# Reading an antibody interface with YloU

The target is YloU, a putative alkaline shock family protein from Nocardiopsis: MIEKAAARAVGEVPGARAARSRAARARVSGEVVLLRLRVEVDYPRPTRQVAQAVREHVKNRLEWITGKQVHHIDIEIAELVR

The starting binder is an antibody Fv: VH: DVQLQESGPSLVKPSQTLSLTCSVTGDSVTSKDWSWIRKFPGNRLEYMGYVTSSGLTGYNPSLKSRISITRDTSKNQYYLDLNSVTTEDTATYYCANYYNDYWGQGTLVTVSA VL: DIVLTQSPATLSVTPGNSVSLSCRASQSVDIELHWYQQKSHESPRLLIKAASLRLSGIPSRFSGSGSGTDFTLSINSVETEDFGMYFCQQSYSRPITFGGGTKLEIK

Modelled complex:
Amino acid sequence: MIEKAAARAVGEVPGARAARSRAARARVSGEVVLLRLRVEVDYPRPTRQVAQAVREHVKNRLEWITGKQVHHIDIEIAELVR
Amino acid sequence: DVQLQESGPSLVKPSQTLSLTCSVTGDSVTSKDWSWIRKFPGNRLEYMGYVTSSGLTGYNPSLKSRISITRDTSKNQYYLDLNSVTTEDTATYYCANYYNDYWGQGTLVTVSA
Amino acid sequence: DIVLTQSPATLSVTPGNSVSLSCRASQSVDIELHWYQQKSHESPRLLIKAASLRLSGIPSRFSGSGSGTDFTLSINSVETEDFGMYFCQQSYSRPITFGGGTKLEIK
């Protein structure tokens, strides 16, 4: 559930989309979520800005839907899409 | 405690641009994602669009190139511009955070000649 | 766009009785369905998020259930302050959409 919600949240950010495989991995410890995302970014968008937008948006959405604290989000840029 | 307050004109003529301001207190406009929603006569709600904490925007396709959402971080405000309005844009306009936990009081805008 | 169909459009109830309000989605929204109350001259107020999670400060007589396409808001023992409009909203897919609302009124 958390991993699916995270992957959908990535696609809500302009210029980003969840990778086709292993898009999200979540580890939950009590009230804390640790998250790793694989993200595709539209070329030539500024990758750093898009990644920051993804991190912030996914954090906000997951904290809202789960009531848990998203402590850390690792982002891997899986592909730059033309 | 986050508070949102809409401001702007209550009457706009057809073909003009409707411009509204949302003033945010109790949080930074750059720390959250913020949205505009409107309620038409007859109680139909429409999610118009949003601006992310990093400044990226997403808009309802029904509004296409007519809508623009911007912000001014020094004033802690974000804005709605809706161009080429018609009487069908008459509605109560609300600012809210992205997931609509916090809403402003709403401001009625009438589009009339 | 995901269309949310609320029924009935108007629901008349005597205070003290219980009611159920329906929201049906045109395609699955998983659990990302949320319920709002709007009383006259007020802004909408979020009651239930994620189908069934009641927000802090919302009376326990309100409960939500469902997943996928069929969702229900239940109000046990309706009180006079409960009358007004109720809207469902989905956040599963862009654009975010609202249902047409159910008016809860005194019988």

Binder residues are marked HC (heavy chain) or LC (light chain); unmarked residues belong to the target. Numbering is sequential along each chain.

The site spans helical residues, including Arg8, Glu12, His57, Arg61, Trp64 and Ile65, and loop residues such as Met1, Val13 and Pro14. All structures, and all verdicts on binding, come from computation rather than experiment. Each mutant is compared with the baseline, the best design so far, and is discarded unless it improves on it.

## HC glycine 58 to alanine, LC arginine 94 to glutamate

HC Gly58 (CDR-H2) has no steady contact, while LC Arg94 (CDR-L3) rests against Glu12 and hydrogen-bonds to its backbone. What do these mutations do?

Prediction: Affinity decreases. No reliable binding arrangement emerges, so contacts cannot show which mutation is responsible.

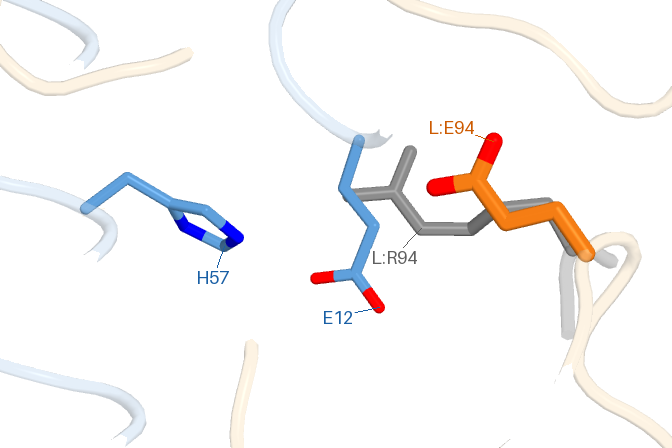
LC arginine 94 to glutamate near Glu12 and His57, with old side chain gray, new orange and target residues blue. Only one of the repeated predictions is pictured each time, with dashes for its possible hydrogen bonds; the description keeps to bonds found in a majority of the models.

## LC glutamate 32 to arginine, LC serine 91 to asparagine

LC Glu32 (CDR-L1) forms salt bridges with Arg8 and Arg61; the LC Ser91 backbone (CDR-L3) hydrogen-bonds to Arg61. How does this mutant fare?

Prediction: The pair is damaging, and its placement uncertain. An arginine facing two target arginines probably turns attraction into repulsion.

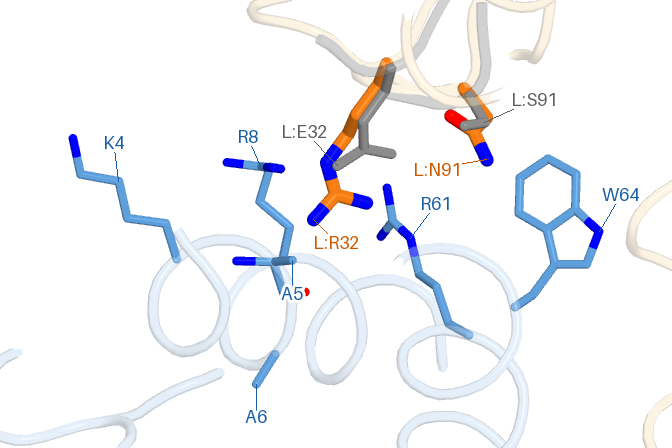
LC glutamate 32 to arginine and serine 91 to asparagine, overlaid on the baseline near Arg8 and Arg61.

## HC threonine 52 to leucine, HC aspartate 101 to glutamate

HC Thr52 (CDR-H2) lacks a steady partner; HC Asp101 (CDR-H3) contacts and hydrogen-bonds to Trp64. What do longer side chains bring?

Prediction: Affinity increases, and this becomes the baseline. HC Leu52 meets Val13, HC Glu101 keeps both Trp64 interactions, and LC Glu32 reaches Ile65. Added hydrophobic contact may outweigh losing the HC Asp33 bond to His57 and the HC Ser54 contact with Ala53.

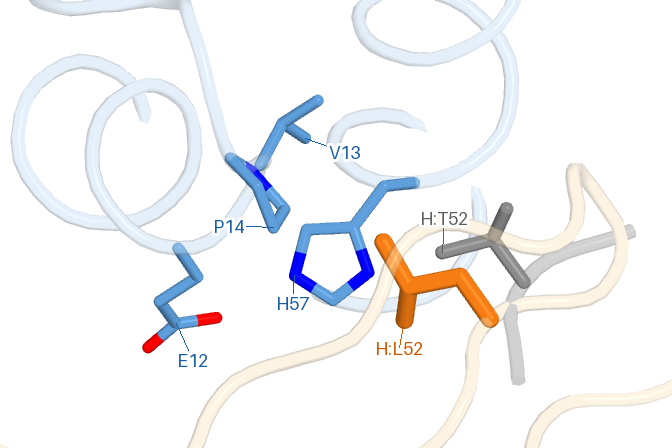
HC threonine 52 to leucine beside Val13 and Pro14.

## LC aspartate 30 to asparagine, LC glutamate 32 to methionine

LC Asp30 (CDR-L1) now only grazes Met1 and Arg8; LC Glu32 pairs with both arginines and touches Ile65. Can neutral residues substitute?

Prediction: Affinity decreases sharply, with no dependable pose. Removing negative charge beside Arg8 and Arg61 is the likely cost.

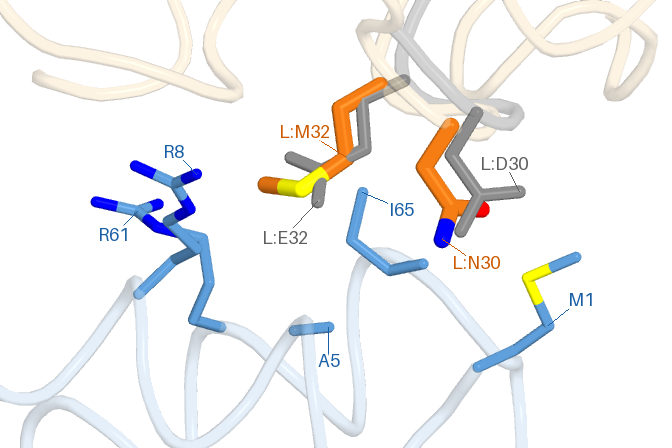
LC aspartate 30 to asparagine and glutamate 32 to methionine near Arg8 and Arg61.

## HC asparagine 100 to leucine, LC arginine 94 to glutamate

HC Asn100 (CDR-H3) makes no lasting contact; LC Arg94 touches Glu12 and now bonds to the Gly11 backbone. Does binding change?

Prediction: The mutations are tolerated without gain, so the baseline stays. HC Leu100 finds no partner, LC Glu94 touches Glu12 without the hydrogen bond, and LC Glu32 leaves Ile65. That bond seems dispensable here.

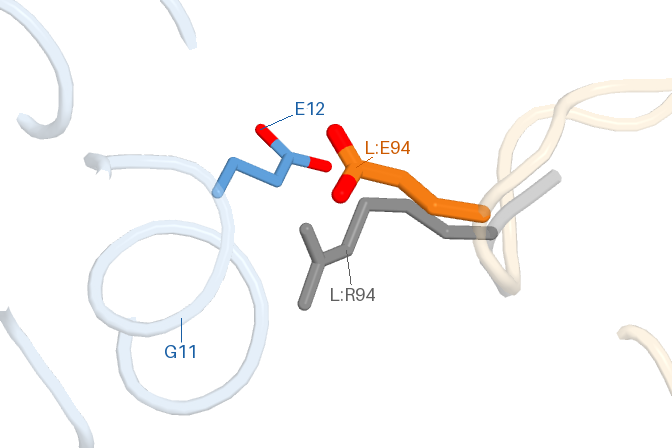
LC arginine 94 to glutamate beside Gly11 and Glu12.

## HC tyrosine 50 to leucine, HC leucine 56 to arginine

In CDR-H2, HC Tyr50 hydrogen-bonds to the Glu12 backbone and HC Leu56 lies against Pro14. What follows from replacing both?

Prediction: This is severely damaging, leaving the complex poorly defined. Leucine cannot supply the hydroxyl's bond, and arginine may suit nonpolar Pro14 badly.

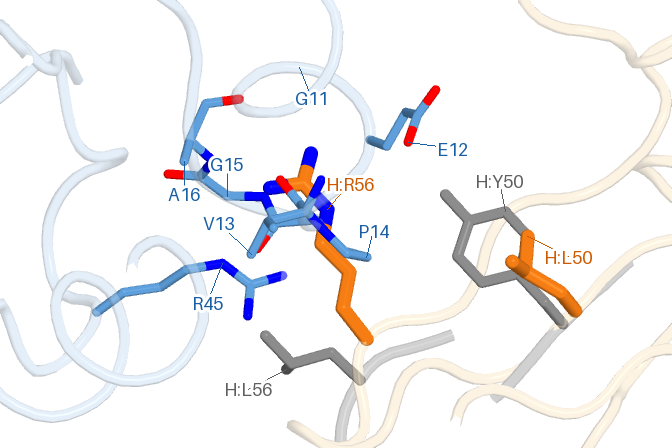
HC tyrosine 50 to leucine and leucine 56 to arginine, overlaid on the baseline near Glu12 and Pro14.

## HC tyrosine 50 to arginine, LC tyrosine 92 to glutamate

HC Tyr50 bonds to the Glu12 backbone; LC Tyr92 (CDR-L3) lies along Arg8 and hydrogen-bonds to it. Can charges stand in for rings?

Prediction: Affinity decreases. HC Arg50 keeps the backbone bond and LC Glu92 forms a salt bridge with Arg8; HC Ser54 regains Ala53 while LC Glu32 loses Ile65. The new charges may not repay the lost aromatic bulk.

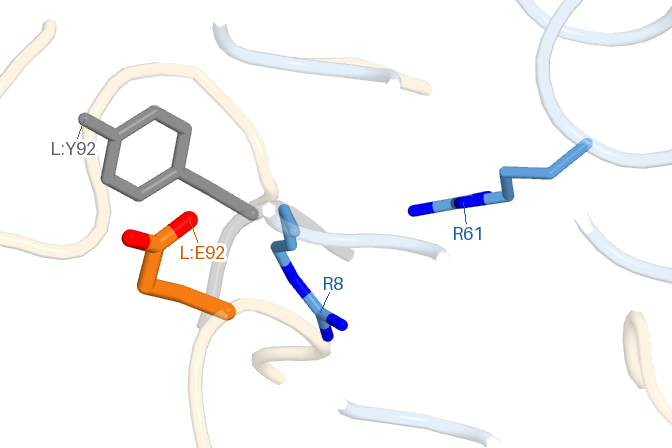
LC tyrosine 92 to glutamate near Arg8 and Arg61.

## HC tyrosine 50 to glycine, LC glutamate 32 to arginine

HC Tyr50 holds the Glu12 backbone, and LC Glu32 engages Arg8, Arg61 and Ile65. What is the effect?

Prediction: Affinity falls steeply, and no convincing pose remains. A gap left by glycine and repulsion between arginines could both contribute.

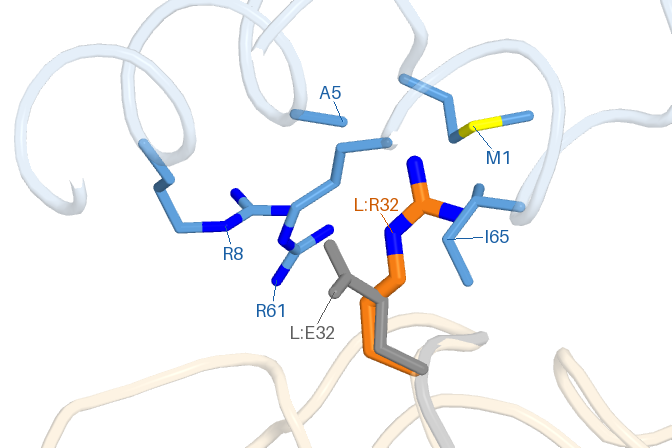
LC glutamate 32 to arginine, overlaid on the baseline near Arg8 and Arg61.

## HC glycine 58 to alanine, LC isoleucine 96 to threonine

HC Gly58 brushes Pro14; LC Ile96 (CDR-L3) has no steady target contact. Do these positions matter?

Prediction: The pair is advantageous and joins the baseline. Neither residue gains a contact, and LC Arg94 stops resting on Glu12, so contacts leave the improvement unexplained.

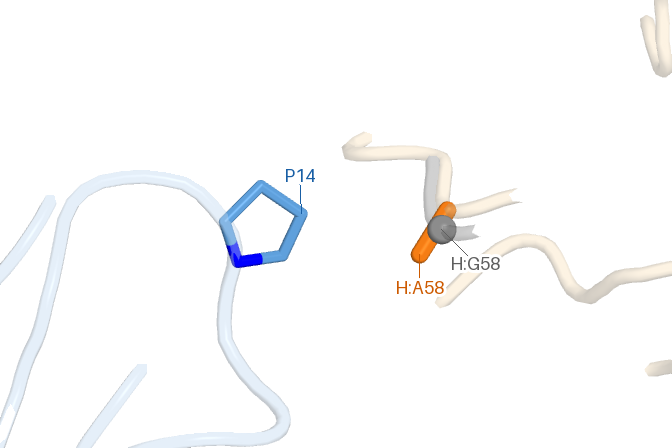
HC glycine 58 to alanine beside Pro14.

## HC tyrosine 98 to phenylalanine, LC arginine 94 to glutamate

HC Tyr98 (CDR-H3) hydrogen-bonds to Glu12 and leans on His57; LC Arg94 bonds to the Gly11 backbone. How does the mutant compare?

Prediction: Affinity decreases. Both hydrogen bonds vanish, although both new residues touch Glu12, HC Phe98 retains His57, and LC Ile31 contacts Met1. Since LC Glu94 is tolerated in an earlier pairing, the missing hydroxyl is the likelier cause.

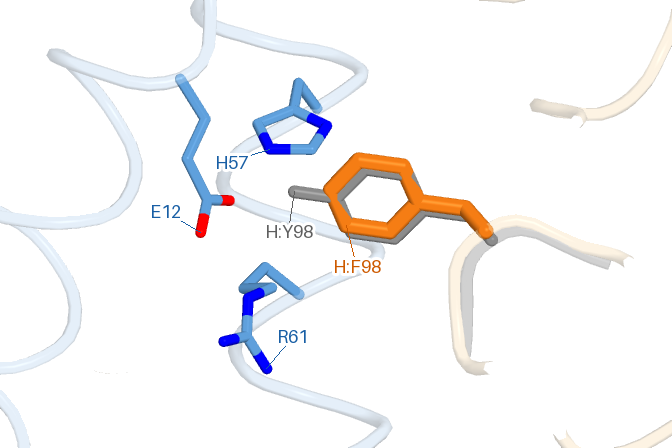
HC tyrosine 98 to phenylalanine near Glu12 and His57.

## HC aspartate 33 to phenylalanine, HC tyrosine 98 to phenylalanine

HC Asp33 (CDR-H1) scarcely reaches His57; HC Tyr98 contacts His57 and bonds to Glu12. What do two phenylalanines offer?

Prediction: They are damaging together. Both touch His57, and HC Phe33 adds Glu56, but the Glu12 bond disappears, again suggesting that the hydroxyl matters.

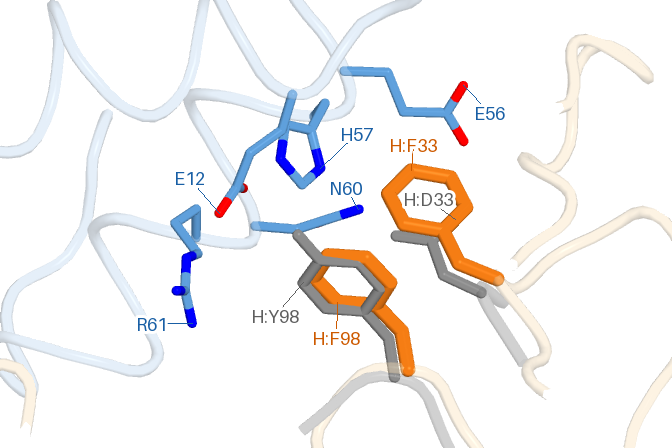
HC aspartate 33 and tyrosine 98 to phenylalanine near Glu12, Glu56 and His57.

## HC leucine 52 to histidine, LC lysine 49 to alanine

HC Leu52 sits against Val13; framework residue LC Lys49 flanks Trp64 and hydrogen-bonds to its backbone. How does binding respond?

Prediction: A large decrease in affinity accompanies an uncertain pose. Polar histidine may suit Val13 poorly, and alanine cannot reproduce lysine's reach or bond.

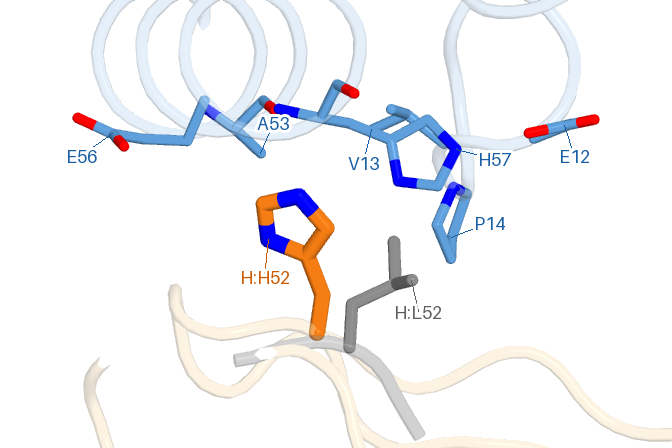
HC leucine 52 to histidine near Val13 and His57.

## HC asparagine 100 to leucine, LC leucine 55 to methionine

Neither HC Asn100 nor LC Leu55 (CDR-L2) steadily touches the target. What happens when both change?

Prediction: Affinity increases, giving a new baseline. Neither replacement gains a steady contact; LC Arg94 regains Glu12, and LC Ser91 loses a hydrogen bond to Arg61. The benefit may be indirect, as contacts give no clear explanation.

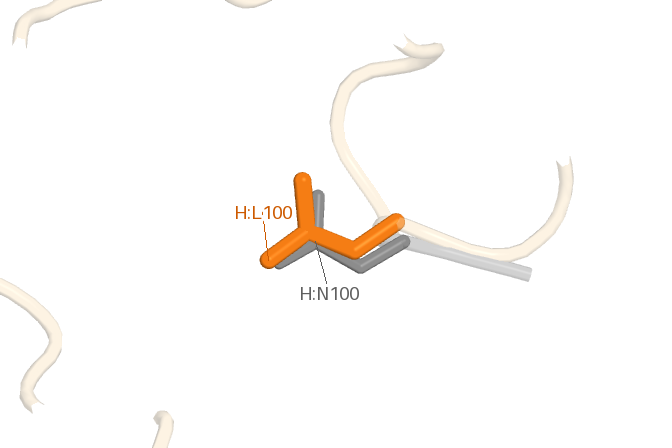
HC asparagine 100 to leucine, with no target residue close enough to draw.

## HC leucine 52 to glycine, LC aspartate 30 to phenylalanine

HC Leu52 contacts Val13, while LC Asp30 skims Arg8. What comes of shrinking one and enlarging the other?

Prediction: The mutant is strongly damaging and cannot be placed reliably. Glycine probably forfeits the Val13 contact, while phenylalanine removes a charge near Arg8.

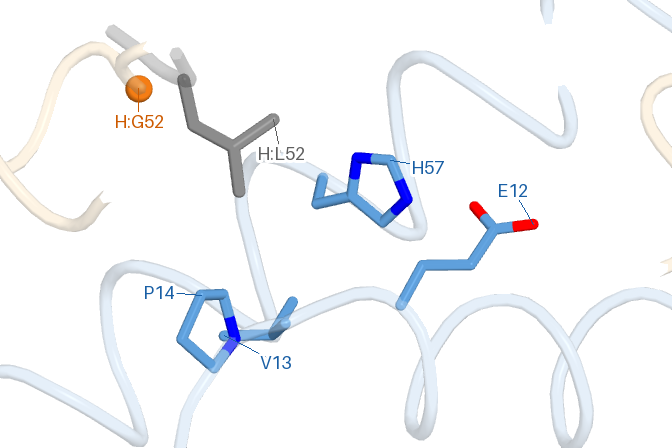
HC leucine 52 to glycine beside Val13 and Pro14.

## HC leucine 52 to aspartate, HC tyrosine 99 to glutamine

HC Leu52 covers Val13. HC Tyr99 (CDR-H3) nestles against Arg61 and Trp64, bonding to the Asn60 and Arg61 backbone. Will more polar residues serve?

Prediction: Affinity decreases greatly, with no trustworthy arrangement. Charge beside Val13 and loss of the ring beside Trp64 are both plausible causes.

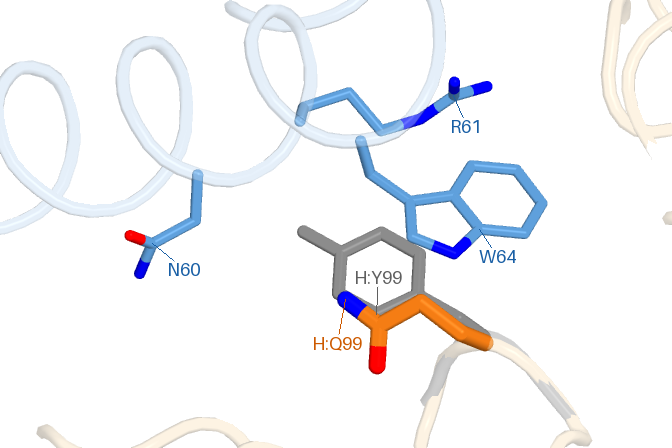
HC tyrosine 99 to glutamine, overlaid on the baseline near Asn60, Arg61 and Trp64.

## HC tyrosine 99 to phenylalanine, LC serine 91 to arginine

HC Tyr99 engages Asn60, Arg61 and Trp64; the LC Ser91 backbone bonds to Arg61. What does this pair do?

Prediction: It is tolerated, leaving the baseline unchanged. HC Phe99 loses its hydrogen bonds but touches all three residues; LC Arg91 keeps the backbone bond and adds contact with Arg61. The ring may matter more than its hydroxyl here.

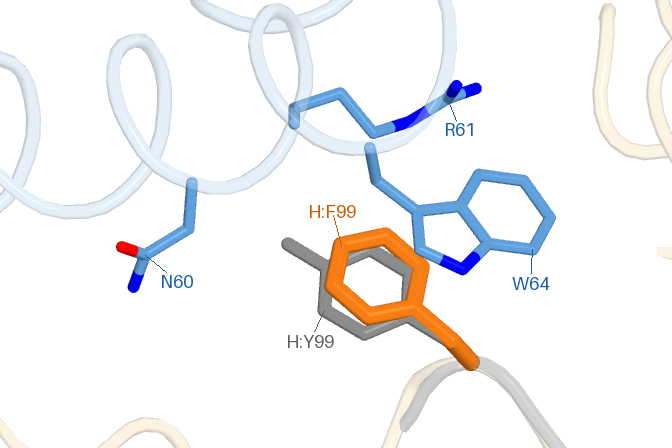
HC tyrosine 99 to phenylalanine beside Asn60, Arg61 and Trp64.

## HC glutamate 101 to serine, LC glutamate 32 to aspartate

HC Glu101 touches and bonds to Trp64; LC Glu32 bridges both arginines and contacts Ile65. Does length matter?

Prediction: Affinity decreases. HC Ser101 touches Trp64 without bonding, LC Asp32 keeps its salt bridges but misses Ile65, and LC His34 loses Trp64. The weaker hold around Trp64 is a likely reason.

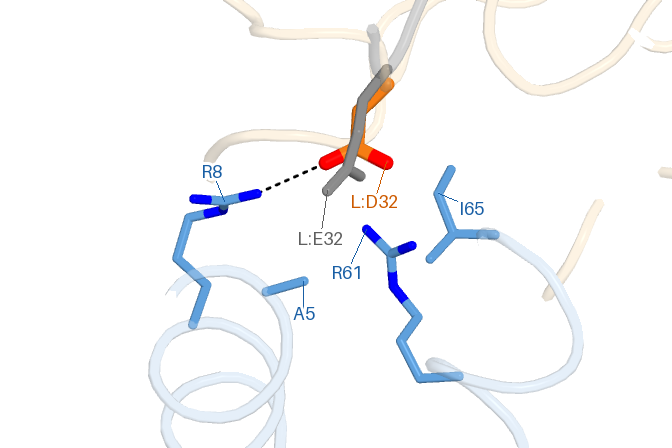
LC glutamate 32 to aspartate near Arg8, Arg61 and Ile65.

## The resulting design

The best design carries HC Leu52, Ala58, Leu100 and Glu101, with LC Met55 and Thr96. Its modelled interface is confident, and its predicted affinity is far above the starting antibody's.

Its sequence is: VH: DVQLQESGPSLVKPSQTLSLTCSVTGDSVTSKDWSWIRKFPGNRLEYMGYVLSSGLTAYNPSLKSRISITRDTSKNQYYLDLNSVTTEDTATYYCANYYLEYWGQGTLVTVSA VL: DIVLTQSPATLSVTPGNSVSLSCRASQSVDIELHWYQQKSHESPRLLIKAASLRMSGIPSRFSGSGSGTDFTLSINSVETEDFGMYFCQQSYSRPTTFGGGTKLEIK

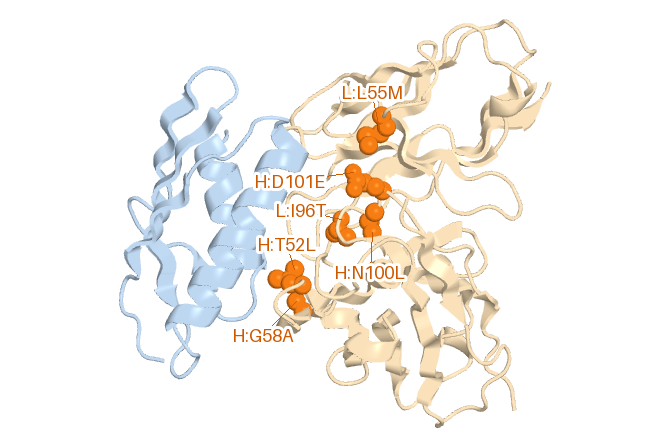
The final complex, with target pale blue, binder pale orange and changed side chains as orange spheres.

## What the target wants

Because mutations come in pairs, individual preferences remain inferences. The predictions favor an acid, preferably glutamate, at LC 32 facing Arg8 and Arg61, with LC Tyr92 alongside Arg8. Around Trp64 they favor an aromatic ring at HC 99, a hydrogen-bonding acid at HC 101, and LC Lys49. Glu12 suits tyrosines at HC 50 and 98, while Val13 and Pro14 suit leucines at HC 52 and 56.

The predictions argue against neutralizing or reversing the charge at LC 32, replacing HC Tyr50, removing the HC Tyr98 hydroxyl, or putting glycine, histidine or aspartate at HC 52.